Minibinder interface notes: a thioredoxin domain-containing protein from Paenibacillus

The most distinctive residue at this site is a cysteine, the first in the Cys-Gly-Thr-Cys motif of a thioredoxin domain-containing protein from Paenibacillus. In thioredoxins, this kind of motif is the redox-active center. The binder studied here is a minibinder of 86 residues.

Target sequence: MRKHPAFRRLTMGSVTVIELTEEDLIRKVGEREGEFAVLVYTPLCGTCKLALRMFGIVSEAIPGMAVYQCNINFAPMAVRTWNLTTVPSVLLFNEGQLIDRLNRIQSVDALFRFFKRETNGDT

Starting binder sequence: QIDLSEENIVLRFWIGNTRYRIYKNGSKLIVKYELGRTKSELPQLNSLDEVKEFTKKLAREEQGFSEEDDEEIDEVIDEVYEYYNQ

Computed backbone of the complex, before any changes:
Amino acid sequence: MRKHPAFRRLTMGSVTVIELTEEDLIRKVGEREGEFAVLVYTPLCGTCKLALRMFGIVSEAIPGMAVYQCNINFAPMAVRTWNLTTVPSVLLFNEGQLIDRLNRIQSVDALFRFFKRETNGDT
Amino acid sequence: QIDLSEENIVLRFWIGNTRYRIYKNGSKLIVKYELGRTKSELPQLNSLDEVKEFTKKLAREEQGFSEEDDEEIDEVIDEVYEYYNQ
Repeated sequence: MRKHPAFRRLTMGSVTVIELTEEDLIRKVGEREGEFAVLVYTPLCGTCKLALRMFGIVSEAIPGMAVYQCNINFAPMAVRTWNLTTVPSVLLFNEGQLIDRLNRIQSVDALFRFFKRETNGDT
Repeated sequence: QIDLSEENIVLRFWIGNTRYRIYKNGSKLIVKYELGRTKSELPQLNSLDEVKEFTKKLAREEQGFSEEDDEEIDEVIDEVYEYYNQ
């Protein structure tokens, strides 16, 4: 299987969030990699573009936080595995587990608190 | 008589942030889509081409897209279809 390159990622200015295929994502989870976050998106989504900007800003503010993006249209196994229904959303993984998700990315501050795990009631 | 269970989904894609699920019902394809308000209508269509035409029309009328987006929408649906029918 091969995904069309034109739909693989969002970019913003000088900051690039690394794109993951679903195969890469599933591999990272299966290998029980340490903590990382994934922005789930589509290229034609305005709110996804805003979320990517916030995602990039916060990732630069938290050294050592691995961040990625994944196009939901080419992630059907991930969709089924983690019941992905909306974009944009942020998935937080640690050592083979989806440990939290954020389905509304309302601000840089809210996302920062999510990454720091200070948002036990992600409201 | 319409079975909207997960195993009857033959295609799933997002245009913008709207989810589309295409279900097989005999020789028909049923389109279920998620826009901000409740929809009771489930279009029944005969082919992937009709799914594409419906999707582009809905995107223009309800999602803020224009005719300039039609080619990219077609490409997304074709690529997702290819992925599903590997």

All structures here are models, and every verdict on binding is a prediction that rests on a computed score of the interface.

In the target, the cysteine is Cys45. Next to it in the same loop are Thr42, Pro43 and Leu44, and close by are Asn73, Phe74 and Thr85. The starting binder lays strand 1 and helix 2 over this surface. On strand 1, Trp14 packs on target Thr42, Ile72, Val79 and Thr85. On helix 2, Val80 packs on Asn73 and Phe74, while Tyr83 packs on Pro76 and hydrogen-bonds to Glu22.

Round 1. The mutations are R12F/G16A/F65Y, on strand 1 and in two loops. The design ranks far worse, so the starting binder remains the best design so far. The new side chains do make contacts: Phe12 packs on target Pro76 and Val79, Ala16 on Cys45, and Tyr65 on Leu44. However, binder Trp14 loses its side-chain hydrogen bond to the backbone of Thr85, and Arg19 loses its packing there. The damage may lie around Thr85, but no single mutation can be blamed.

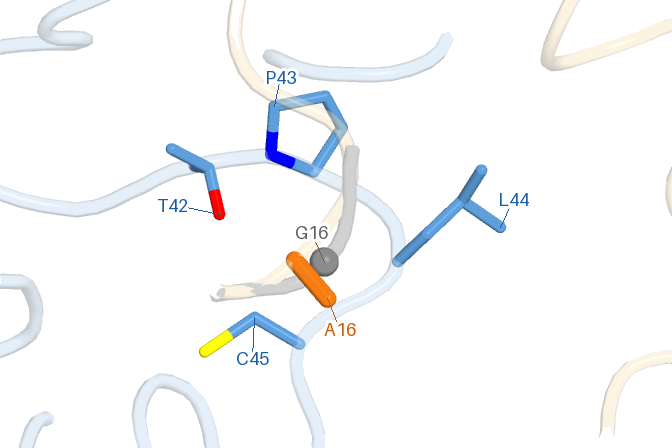
G16A on the binder, with target Thr42, Pro43, Leu44 and Cys45; the old side chain is gray, the new one orange and the target residues blue. Each close-up shows one of several predicted models, with close polar atoms joined by dashes; some don't hold up in repeat predictions, and the text doesn't count them.

Round 2. E34Q/Q63E/Y83F is inferior by the score, and the starting binder is kept. Positions 34 and 63, both in loops, have no steady target contact before or after. On helix 2, Phe83 still packs on target Pro76 and adds Phe74, but the hydrogen bond from Tyr83 to Glu22 is gone. Phenylalanine has no hydroxyl to make that bond, which may explain part of the drop.

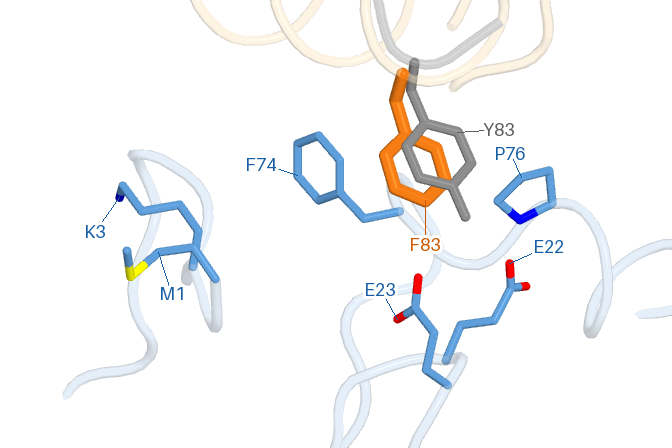
Y83F on binder helix 2, with target Glu22, Glu23, Phe74 and Pro76 among the residues drawn.

Round 3. V76E/N85Q, both on helix 2, ranks better and becomes the best design so far. Val76 packs on target Phe7; Glu76 instead forms a salt bridge with Arg8, hydrogen-bonds to Asn73 and packs on Phe74. Position 85 has no steady target contact either way, so the gain more likely comes from the acid meeting a basic, polar patch.

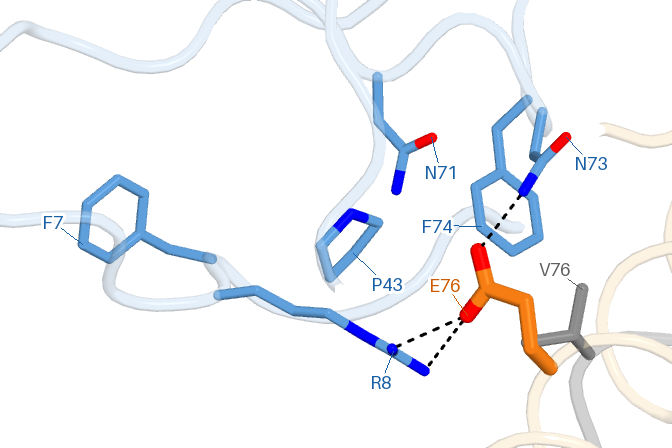
V76E on binder helix 2, with target Phe7, Arg8, Asn71, Asn73 and Phe74 among the residues drawn.

Round 4. G16W/E76S is predicted to destabilize the complex by a large margin, and the Round 3 design stays. Trp16 keeps the backbone hydrogen bond to target Thr42 and packs on Leu44 and Cys45. Ser76, though, loses every steady contact that Glu76 had, and binder Trp14 comes away from Thr85. A bulky ring in place of glycine may push strand 1 aside, though the loss of Glu76 could matter as much.

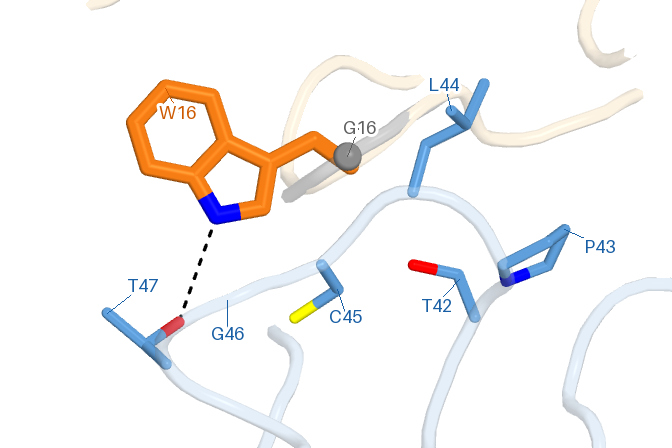
G16W in the binder loop after strand 1, with target Thr42, Leu44, Cys45 and Thr47 among the residues drawn.

Round 5. F13T/Y84N ranks far worse and is not carried forward. Thr13 gains a hydrogen bond to target Asn73, which Phe13 only grazes, while Asn84 loses the packing of Tyr84 on Pro76. The whole binder also shifts, and Arg12 leaves Val79. Two aromatic side chains give way to small polar ones, a plausible cost that the pair cannot divide between them.

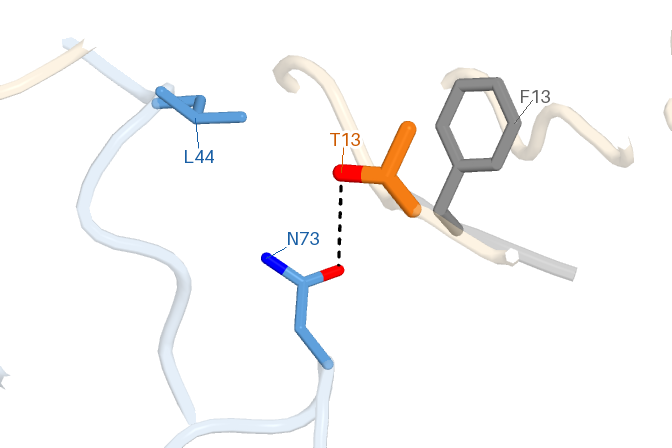
F13T on binder strand 1, with target Leu44 and Asn73.

Round 6. F13Y/E79M leaves the score essentially level, so the best design so far is unchanged. Tyr13 brushes Asn73 just as Phe13 does. On helix 2, Glu79 has a salt bridge with target Arg8 and packs on Phe74; Met79 gives up the charge pairing but packs on Phe7, Arg8 and Phe74. The added hydrophobic contact may make up for the lost charge.

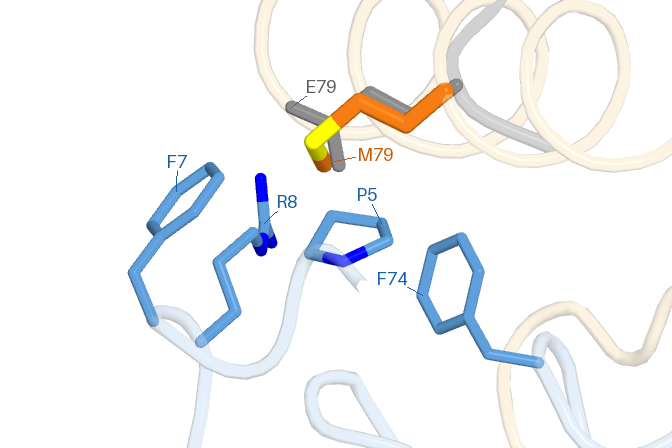
E79M on binder helix 2, with target Pro5, Phe7, Arg8 and Phe74.

Round 7. E79K/Y83R, again on helix 2, ranks worse and is dropped. Lys79 keeps the packing on target Phe74 but not the salt bridge with Arg8. Tyr83 packs on Arg2, His4, Phe74 and Pro76 and hydrogen-bonds to Glu22 and Glu23, whereas Arg83 only grazes Phe74. Lys79 and Arg8 carry like charges, a likely part of the penalty alongside the lost tyrosine contacts.

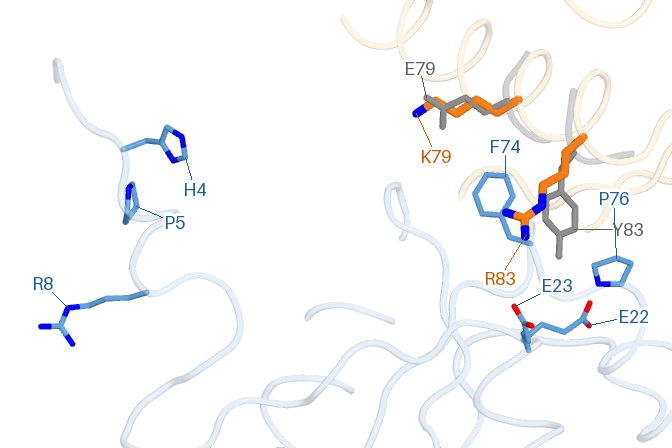
E79K and Y83R on binder helix 2, with target Arg8, Glu22, Glu23, Phe74 and Pro76 among the residues drawn.

Round 8. By the score, E72Q/E79Y is far inferior, and the best design so far holds. Gln72 packs on target Pro43 instead of Leu44. Tyr79 packs on Pro5 and Phe74 but has no salt bridge with Arg8. Elsewhere, binder Val80 loses Phe74 and Trp14 loses Thr42. The bulk of Tyr79 may disturb its neighbors, although E72Q could contribute.

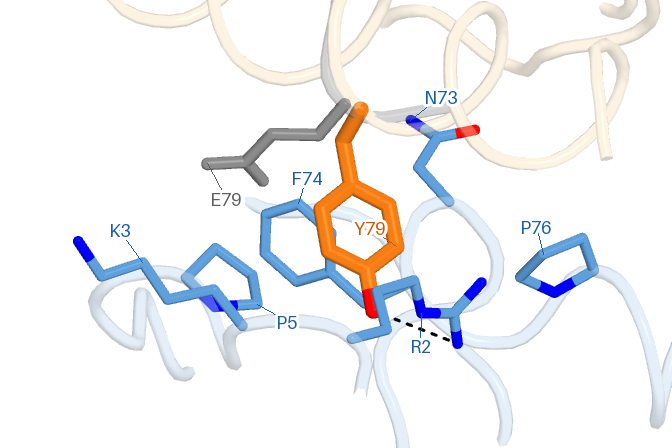
E79Y on binder helix 2, the old binder laid onto the new pose, with target Pro5, Asn73, Phe74 and Pro76 among the residues drawn.

Round 9. N17E/E72M ranks about the same and is not adopted. In the loop after strand 1, Asn17 packs on target Val87, while Glu17 turns to Thr47, packing on it and hydrogen-bonding to it. On helix 2, Met72 packs on Leu44 as Glu72 does. One set of contacts seems to replace the other at little net cost.

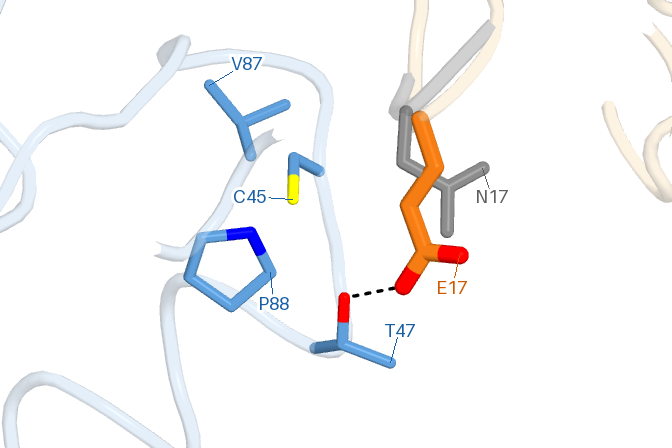
N17E in the binder loop, with target Cys45, Thr47, Val87 and Pro88.

Round 10. R12K/Y83R/Q85N is predicted to destabilize the complex strongly, so nothing changes in the best design so far. Lys12 barely reaches target Val79, on which Arg12 packs. Arg83 keeps only Phe74 from the wide contact set of Tyr83, and position 85 stays clear of the target. The lost aromatic packing at 83 is a reasonable suspect, but R12K is not ruled out.

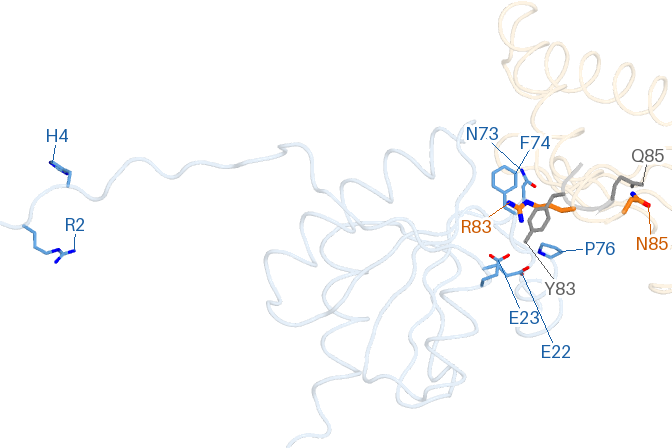
Y83R and Q85N on binder helix 2, with target Arg2, His4, Glu22, Glu23 and Phe74 among the residues drawn.

Round 11. R19K/E72K/E76K ranks far worse and is set aside. Lys19, on strand 2, only skims target Thr85, where Arg19 packs. Lys72 still packs on Leu44, but Lys76 moves to Pro43 and loses the salt bridge with Arg8 and the hydrogen bond to Asn73. Turning two acids into bases beside a basic patch probably hurts, though the shares are unknown.

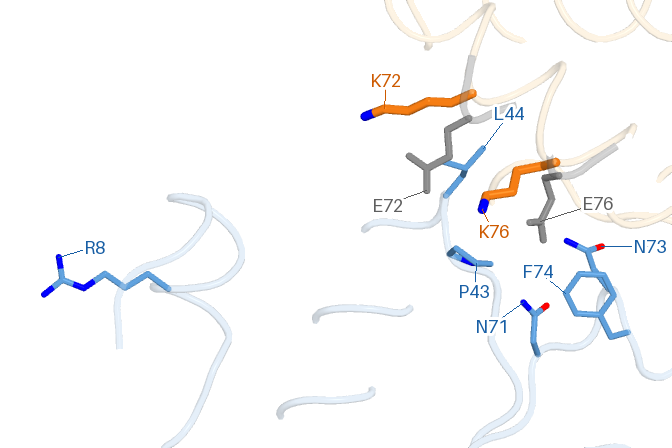
E72K and E76K on binder helix 2, with target Arg8, Pro43, Leu44, Asn73 and Phe74 among the residues drawn.

Round 12. E76V/V80I/Y83N, all on helix 2, is far inferior by the score and is rejected. Val76 barely meets target Asn73, and Ile80 packs on Asn73 and Phe74 just as Val80 does. Asn83 only grazes Phe74. Since position 80 keeps its contacts, the losses at 76 and 83 look more costly, with small side chains replacing longer or aromatic ones.

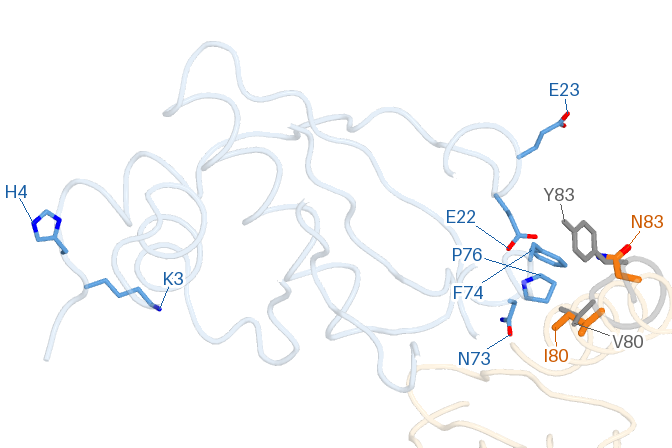
V80I and Y83N on binder helix 2, with target His4, Glu22, Glu23, Asn73 and Phe74 among the residues drawn.

Round 13. F65L/E76L shows no real change in rank, and the best design so far stands. Leu65, in the loop before helix 2, loses the packing of Phe65 on target Leu44. Leu76 has neither the salt bridge nor the hydrogen bond of Glu76, but packs on Asn73 and Phe74. A larger hydrophobic side chain at 76 may offset the lost polar contacts.

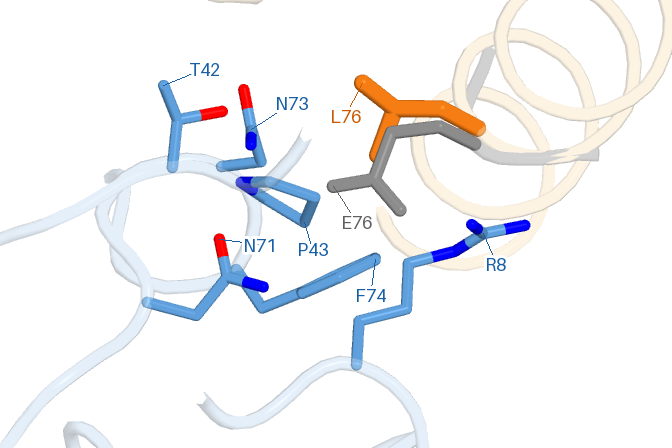
E76L on binder helix 2, with target Arg8, Asn71, Asn73 and Phe74 among the residues drawn.

Round 14. V80T/Q85K/Q86N ranks worse and is not kept. Thr80 holds target Phe74 but loses Asn73, and neither Lys85 nor Asn86 has a steady contact. The binder shifts so that Phe13 and Ile15 pack on Leu44, while Arg12 leaves Val79. Threonine is more polar than valine, which may weaken the packing at 80, but the contacts do not settle the cause.

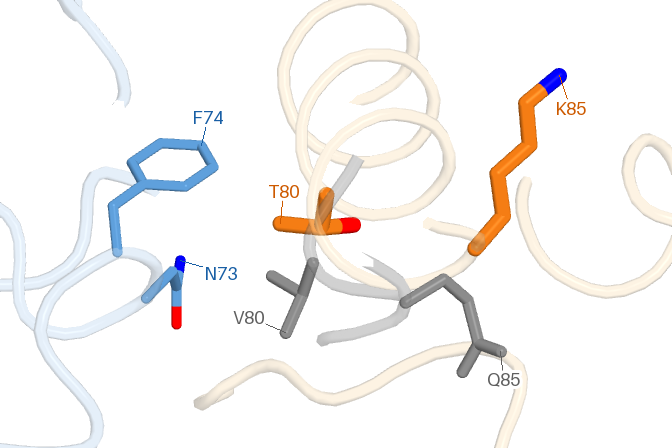
V80T and Q85K on binder helix 2, with target Asn73 and Phe74.

Round 15. R37D/T55V/F65M ranks better and becomes the best design so far. Val55, on helix 1, gains packing on target Leu44, and Met65 packs on both Leu44 and Cys45, where Phe65 reaches only Leu44. Asp37 makes no steady contact. The binder shifts much as in Round 14, so the shift alone does not explain the gain; extra hydrophobic contact around Leu44 may.

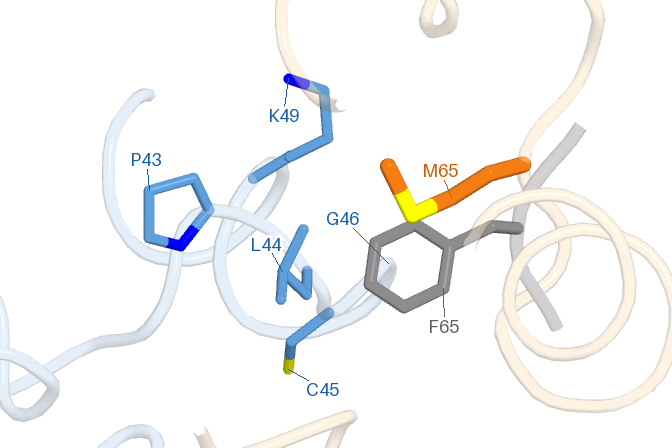
F65M in the binder loop before helix 2, the old binder laid onto the new pose, with target Leu44, Cys45, Gly46 and Lys49 among the residues drawn.

Round 16. I15V/Q85N scores about the same, so the Round 15 design is retained. Val15, on strand 1, packs on target Leu44 as Ile15 does, and position 85 again has no steady contact. Binder Met65 also picks up Gly46. Both side chains at 15 are hydrophobic, which fits the small effect.

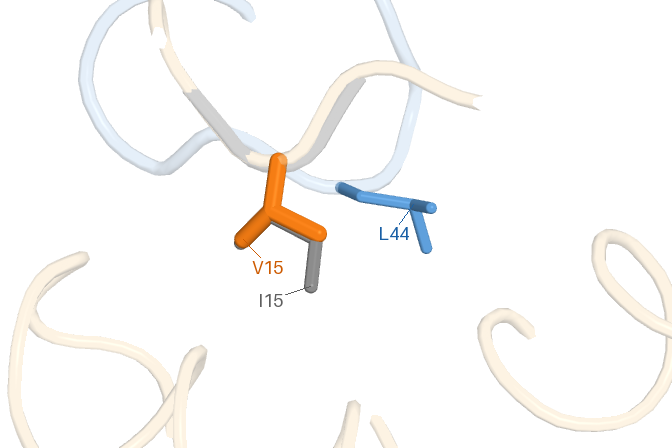
I15V on binder strand 1, with target Leu44.

The overall best is the Round 15 design, which carries V76E/N85Q and R37D/T55V/F65M. It is predicted to be far better than the starting binder.

Final binder sequence: QIDLSEENIVLRFWIGNTRYRIYKNGSKLIVKYELGDTKSELPQLNSLDEVKEFVKKLAREEQGMSEEDDEEIDEEIDEVYEYYQQ

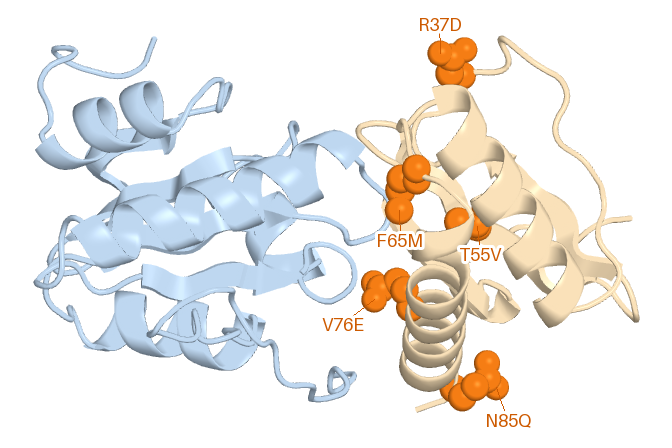
The whole final complex, with the target in pale blue, the binder in pale orange and the side chains that differ from the start as orange spheres.

What this target wants, according to the predictions, is a hydrophobic cluster over Leu44 and Cys45, flanked by an acidic, partly aromatic helix. In the final model, Phe13, Ile15, Val55 and Met65 of the binder pack on Leu44, and Trp14, never varied here, spans Thr42, Ile72, Val79, Thr85 and Val87. Position 15 accepts isoleucine or valine.

On helix 2, Asp69 and Glu72 form salt bridges with target Lys49, and Glu72 also with Arg9. Glu76 hydrogen-bonds to Asn71 and Asn73. The predictions favor glutamate over valine at 76, and leucine there also holds level in its one test. Methionine is tolerated at 72 and 79. Lysine at 72, 76 or 79 appears only in designs that rank worse, so bases near Arg8, Arg9 and Lys49 are best avoided.

Tyrosine is the safest choice at 83, where it packs on Arg2, Lys3, His4 and Phe74; phenylalanine, arginine and asparagine all come with a lower rank, though never tested alone. Glycine at 16 deserves the same caution, since alanine and tryptophan both appear in far worse combinations. Position 85 makes no steady contact in any round and seems free to vary between asparagine and glutamine.